Substitutions in a nanobody directed at a LexA repressor DNA-binding domain-containing protein

The target was a LexA repressor DNA-binding domain-containing protein, with the sequence: MTKALLLTKKQLKVYDFINSHIDKERVPPTVREIAAHYKSVHSNVWRILRSLESSGYIKIHPAKPRGIEVLK

The starting nanobody, numbered sequentially like the target, was: DVQLVESGGGLVQPGGSLRLSCAASGRTFSTRVMGWFRQAPGKAREFVVAILGRLTINDAVSLEGRFTISRDNAKNTVYLQINSLRPEDTAVYYCASDSNVEGLLRINAGTMDYWGQGTLVTVSS

Modelled complex:
Amino acid sequence: MTKALLLTKKQLKVYDFINSHIDKERVPPTVREIAAHYKSVHSNVWRILRSLESSGYIKIHPAKPRGIEVLK
Amino acid sequence: DVQLVESGGGLVQPGGSLRLSCAASGRTFSTRVMGWFRQAPGKAREFVVAILGRLTINDAVSLEGRFTISRDNAKNTVYLQINSLRPEDTAVYYCASDSNVEGLLRINAGTMDYWGQGTLVTVSS
Repeated sequence: MTKALLLTKKQLKVYDFINSHIDKERVPPTVREIAAHYKSVHSNVWRILRSLESSGYIKIHPAKPRGIEVLK
Repeated sequence: DVQLVESGGGLVQPGGSLRLSCAASGRTFSTRVMGWFRQAPGKAREFVVAILGRLTINDAVSLEGRFTISRDNAKNTVYLQINSLRPEDTAVYYCASDSNVEGLLRINAGTMDYWGQGTLVTVSS
């Protein structure tokens, strides 16, 4: 039986980075920090974050600084 | 271009614990899915648990909480801690690694490109 997730390995690696940042820095990363880490543009990072949110891995609080919340 | 060597198997009593190790060679250890599978006599090889980065990827076997995967990137080693061992856990345990091909996360014996030789865990009944 195959274990499958609805996310790509790239999307899951971003999720892992978010968790690692929280563990190390005690706050979630900003979009800017994620983009810098992956040398990616902000729009691509947002697309990945929205995929993680729609899959139930995170919640994004739009009016809050560092507003990424890890759900599971 | 990746070699995996398991160790730590043996004979244990029901309720006991074992820690299996998987030493990996190769340059891309930290970016690969690393996983544990097991094969009981006469059964198909089944997925137990995997790790990508620090993310644990559980399935039915590991969801009971008796199986904990961890990794030590400095030693290029993945561990499987097995607690509360039962006779039905008797199997050859295999360490496996995927390729670095990007895509949806899919884990089964066919998606894993590299395999160790296996380590036998026997739980007396």

All structures and effects described here were predicted by computation and assessed at the binding interface, not measured.

The first mutant, L52->P with I107->V, was predicted to bind far worse than the starting design, which remained the baseline. In CDR2, L52 had rested against target K13, and in CDR3, I107 had shared a backbone hydrogen bond with target K3. The mutant could not be placed reliably on the target. Valine can make the same backbone bond, so distortion of CDR2 by proline seemed the likelier cause, although neither substitution was tested alone.

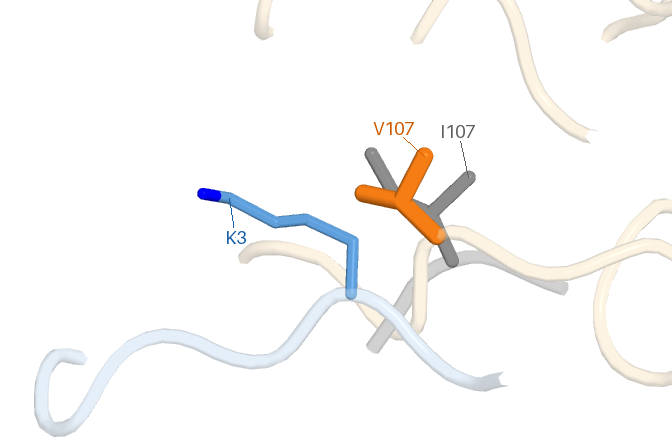
I107->V near target K3, overlaid on the baseline pose, with the old side chain in gray, the new one in orange and the target in blue. The close-ups each come from a single predicted structure, whose polar contacts are dashed; the text goes by what most predictions agree on, which may be fewer bonds.

The combination of L52->W, L55->H, G103->W and N108->Y was computed to be strongly destabilizing for binding. In the baseline, binder L55 lay against L12, Y15 and D16 of the target helix, G103 formed a backbone hydrogen bond with target K9, and N108 hydrogen-bonded to target T2. No dependable complex emerged, possibly because these sites could not accommodate so many rings.

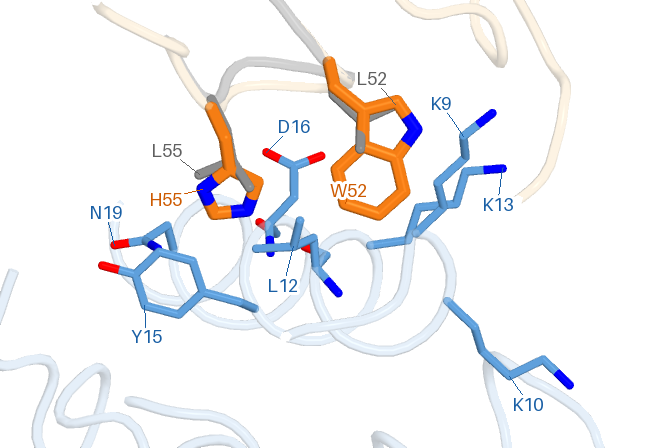
L55->H and L52->W on the baseline pose, with target residues including K9, L12, K13, Y15 and D16.

A mutant at the same positions, carrying L52->H, L55->W, G103->N and N108->M, was a far worse predicted binder than the baseline. Its position on the target was uncertain. Two aliphatic contacts with the helix had again been replaced by rings, and the flexible glycine and the amide that bonded to target T2 were gone. Any of these changes could have contributed.

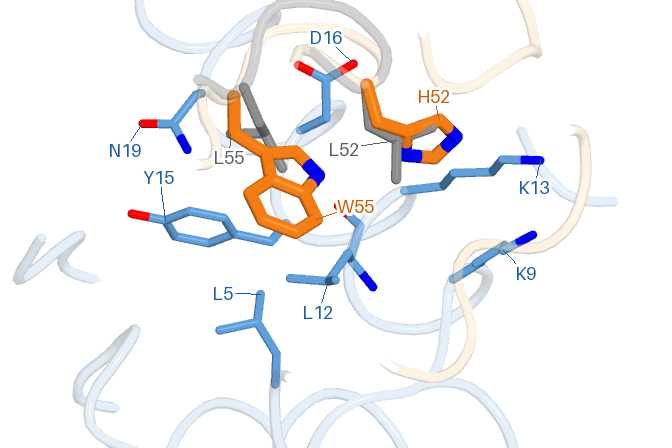
L55->W and L52->H on the baseline pose, with target residues including L5, K9, L12, K13, Y15 and D16.

The mutant with T31->S, G53->A, R54->K and L105->Q was expected to bind worse than the baseline. Binder T31 and G53 had only grazed the target, and R54 had bonded to target D16 through the backbone. Binder L105 was more deeply engaged, pairing with the backbone of target L5 and L7 and contacting L5, K9 and L12. A polar amide may have suited this largely nonpolar site poorly, but no reliable structure was available to support the inference.

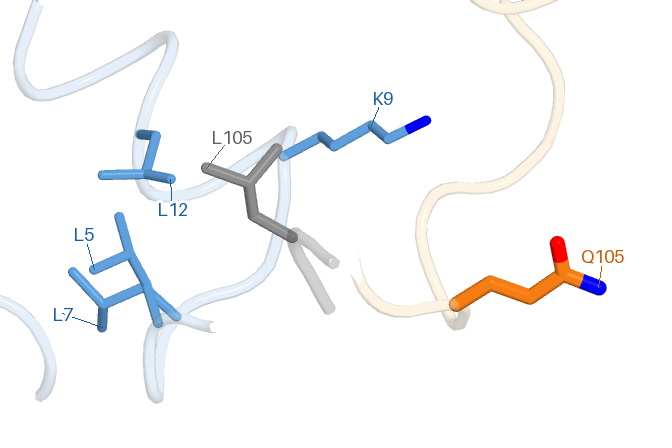
L105->Q on the baseline pose, with target L5, L7, K9 and L12.

The pair G53->Y and L104->N was predicted to stabilize binding, and this mutant became the baseline. Where glycine had scarcely reached target D16, Y53 lay against target L12, K13 and D16 and hydrogen-bonded to the backbone of K9. Binder N104 contacted target L6, whereas leucine had contacted L7. Nearby, binder L52 shifted from target K13 to K9, and hydrogen bonds to K9 were lost by binder V101 and E102 but gained by T31. The tyrosine plausibly filled unused space along the helix, although its contribution was not separated from that of N104.

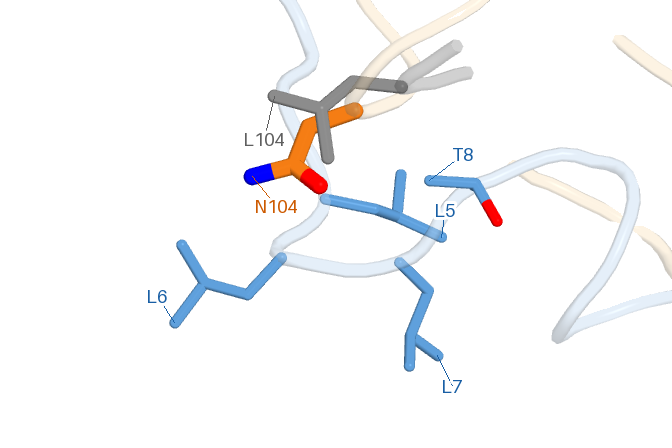
L104->N with target L5, L6, L7 and T8.

With L55->F and D98->K, the nanobody was modelled as a far worse binder than the new baseline. Binder L55 had contacted target L12 and Y15, and D98 in CDR3 had formed a salt bridge with target K9. The mutant had no well-defined binding mode. Reversing the charge would set one lysine against another, and phenylalanine may also have crowded the helix.

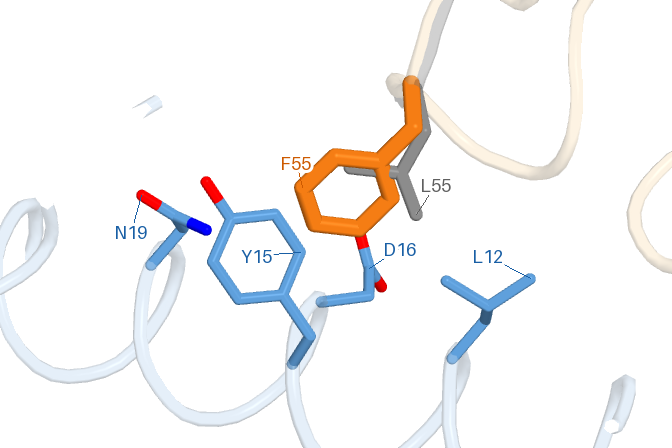
L55->F on the baseline pose, with target L12, Y15, D16 and N19.

The mutant combining V33->Q, D98->R, V101->Y and R106->T was predicted to bind far worse. In the baseline, binder V33 lightly touched target K9, V101 had no consistent contact, and R106 leaned on target A4. The complex could not be modelled with confidence. A positive charge in place of the acidic partner of target K9 was again a reasonable suspect, though only one of several.

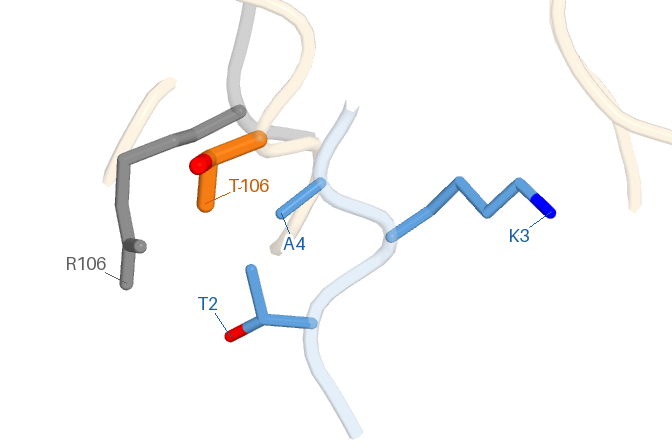
R106->T on the baseline pose, with target T2, K3 and A4.

Together, L55->M and I107->P were computed to destabilize binding severely. Binder I107 had paired with the backbone of target K3, and proline, which lacks an amide hydrogen and restricts the chain, is poorly suited to such pairing. Methionine also placed a longer, more flexible side chain at the position facing target L12 and Y15. The new contacts were too uncertain to distinguish these explanations.

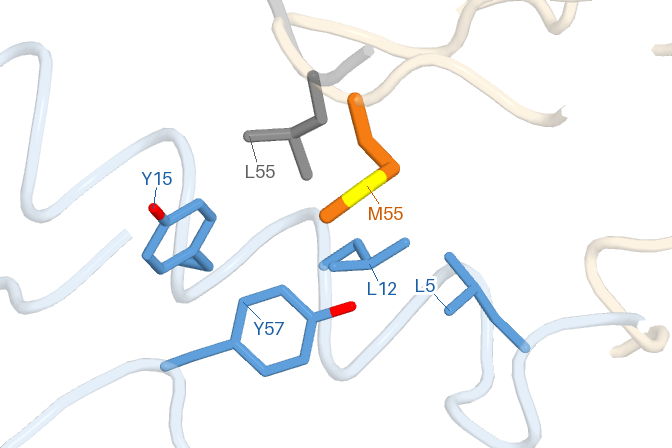
L55->M with target L5, L12, Y15 and Y57.

The L52->F and I57->T mutant was a much poorer predicted binder than the baseline. Binder L52 had sat against target K9 and L12, and I57 against target K3. No trustworthy placement was obtained. The ring may have been too large for its site, while threonine offered less nonpolar surface to the aliphatic part of the lysine.

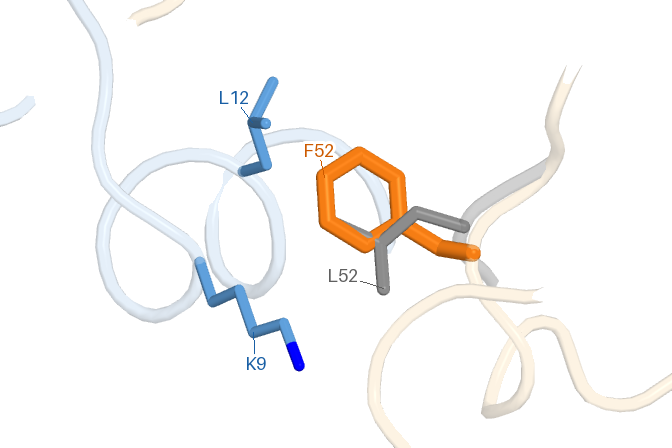
L52->F on the baseline pose, with target K9 and L12.

The mutant bearing D98->W and V101->W was expected to bind far worse. It removed the carboxylate that paired with target K9 and put two bulky rings into CDR3, one at a position with no stable target contact. Its binding mode was unresolved, but the result suggested that losing the salt bridge might be costly even without charge reversal.

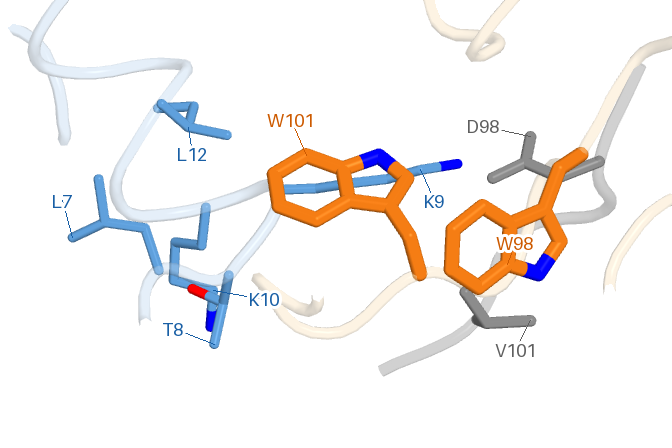
V101->W and D98->W on the baseline pose, with target L7, T8, K9, K10 and L12.

The predicted effect of Y53->P with G103->S was a large destabilization of binding. Binder G103 by now only skimmed target L7, T8 and K9, whereas Y53 covered much of the helix face. The mutant could not be positioned reliably. Proline could supply neither the ring surface nor the hydroxyl of tyrosine, and serine may additionally have restricted the CDR3 backbone.

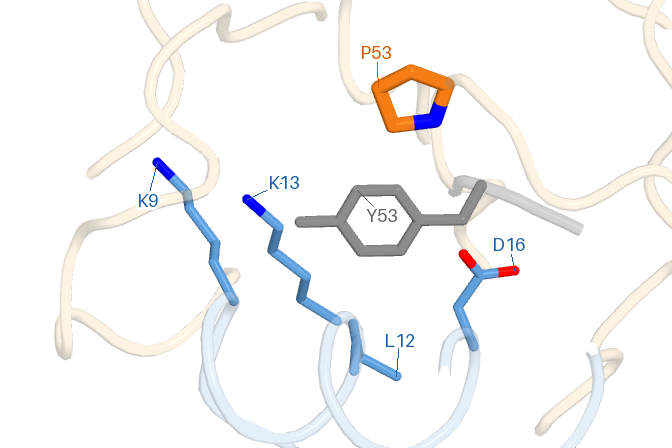
Y53->P with target K9, L12, K13 and D16.

The mutant with R54->Q, E102->T, L105->I and R106->I was a better predicted binder than the baseline and replaced it. Binder I105 kept the backbone bonds to target L5 and L7 and extended its packing from L5 and K9 to T8 and L12. Binder Q54 made a backbone hydrogen bond to target D16, which arginine had only brushed in the preceding baseline. T102 gained a slight contact with target T8, while I106 touched target A4 more loosely than arginine had. A closer fit at position 105 could explain the gain, as could the removal of two arginines near a lysine-rich surface, but neither was isolated.

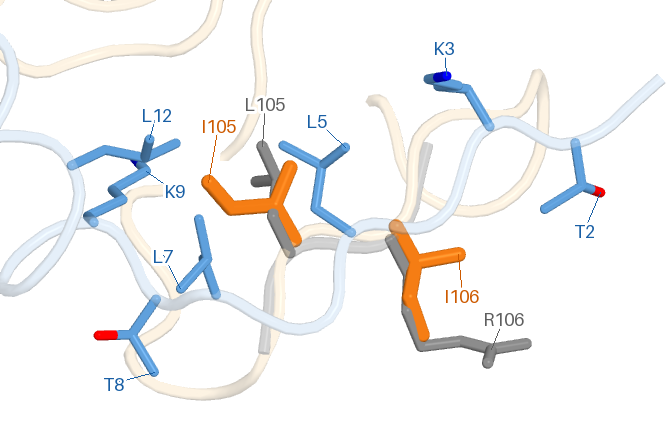
L105->I and R106->I with target T2, K3, L5, L7, T8, K9 and L12.

The single mutant L52->Y was predicted to bind far worse than this baseline. Tyrosine still contacted target K9 and L12, but its neighbors were disturbed. Binder Y53 lost its hydrogen bond to target K9 and its packing against L12, and binder T31 also lost its bond to K9. New backbone bonds from binder V101 and G103 to that lysine apparently did not compensate. The larger side chain seemed to keep its own contacts at the expense of those of Y53.

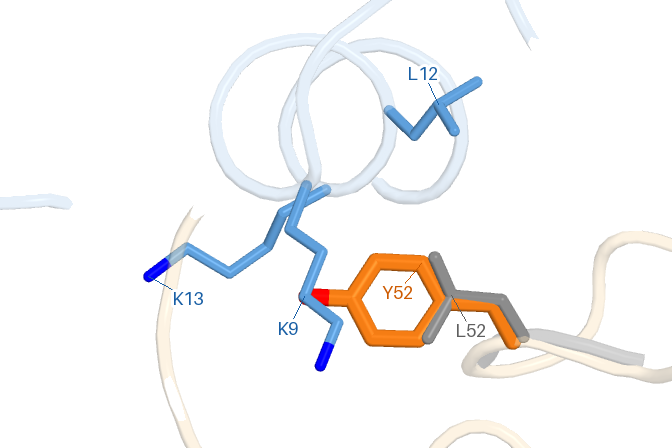
L52->Y with target K9, L12 and K13.

On its own, V33->Y was computed to be highly destabilizing for binding. This CDR1 valine had made only marginal contact with target K9, and the mutant gave no dependable complex, so lost contacts did not explain the result. A large ring may have intruded on the space where the nanobody held that lysine.

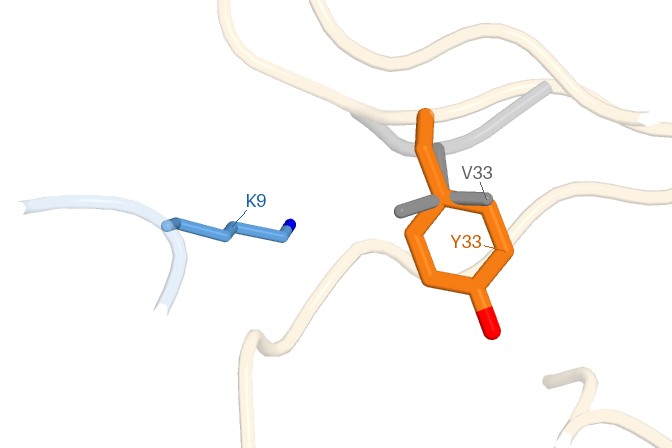
V33->Y on the baseline pose, with target K9.

The L55->V mutant was modelled as a better binder than the baseline and was carried forward. Valine contacted target L12, Y15 and D16, just as leucine had, and binder I105 gained packing against target L7. The shorter, branched side chain may have let the nanobody settle more closely onto the target without giving up its nonpolar contact with the helix.

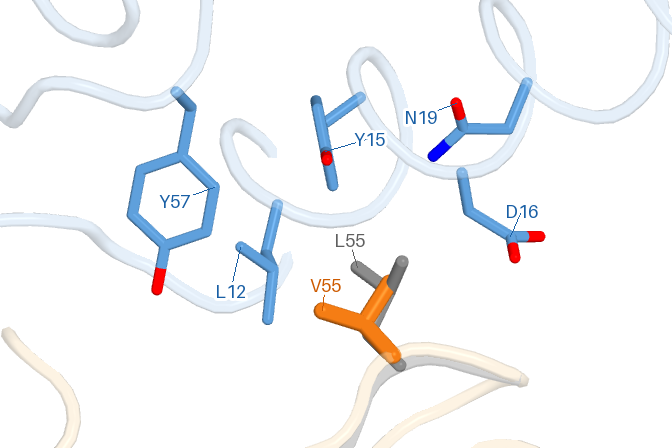
L55->V with target L12, Y15, D16, N19 and Y57.

The mutant with Y53->F, D59->S, D98->R and I105->K was expected to bind far worse, and the baseline was kept. Binder D59 had been peripheral, just reaching target K3, but the other substitutions removed the Y53 hydroxyl, replaced the salt-bridge partner of target K9 with a positive residue, and introduced a charge at the site bordered by target L5, L7 and L12. No reliable pose was found, and the loss could not be assigned to one substitution.

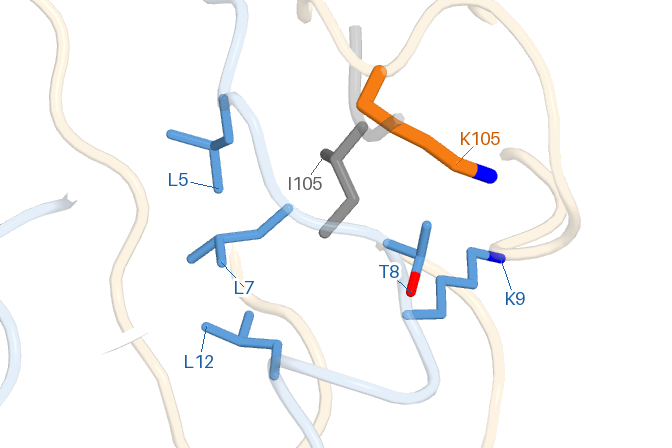
I105->K on the baseline pose, with target L5, L7, T8, K9 and L12.

The best design carried G53->Y, R54->Q, L55->V, E102->T, L104->N, L105->I and R106->I. It had a confidently modelled interface and was predicted to bind far better than the starting nanobody. Its sequence was: DVQLVESGGGLVQPGGSLRLSCAASGRTFSTRVMGWFRQAPGKAREFVVAILYQVTINDAVSLEGRFTISRDNAKNTVYLQINSLRPEDTAVYYCASDSNVTGNIIINAGTMDYWGQGTLVTVSS

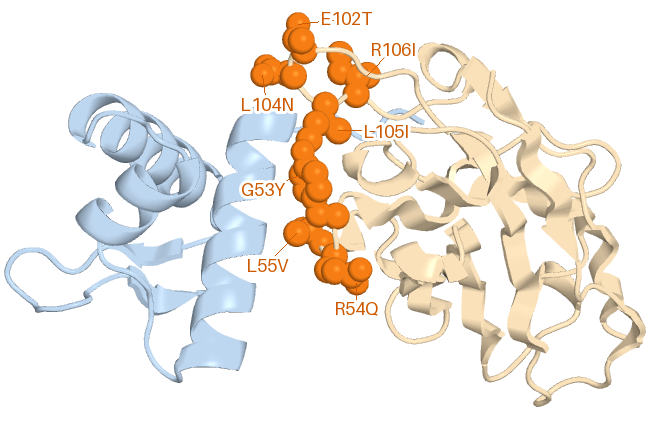
The final complex, with the target in pale blue, the binder in pale orange and the side chains that differ from the start as orange spheres.

Overall, the predictions favored a binder that held both the target's N-terminal loop and the helix after it. The loop was bound largely through backbone hydrogen bonds, from binder I105 to target L5 and L7 and from binder N58 and I107 to target K3. Binder F47 and I57 added packing against that lysine, and N108 bonded to target T2. On the helix, target K9 was the focus, with a salt bridge from binder D98 and backbone hydrogen bonds from binder T31 and S99.

The favored binder side chains were an acid at 98, tyrosine at 53, and compact aliphatic residues around them: leucine at 52, valine at 55 and isoleucine at 105. Single substitutions supported valine over leucine at 55 and argued against tyrosine at 33 or 52. Evidence from combined substitutions was less direct, but pointed to avoiding positive or bulky residues at 98, polar or charged residues at 105, rings at 52 or 55, and proline at 52, 53 or 107.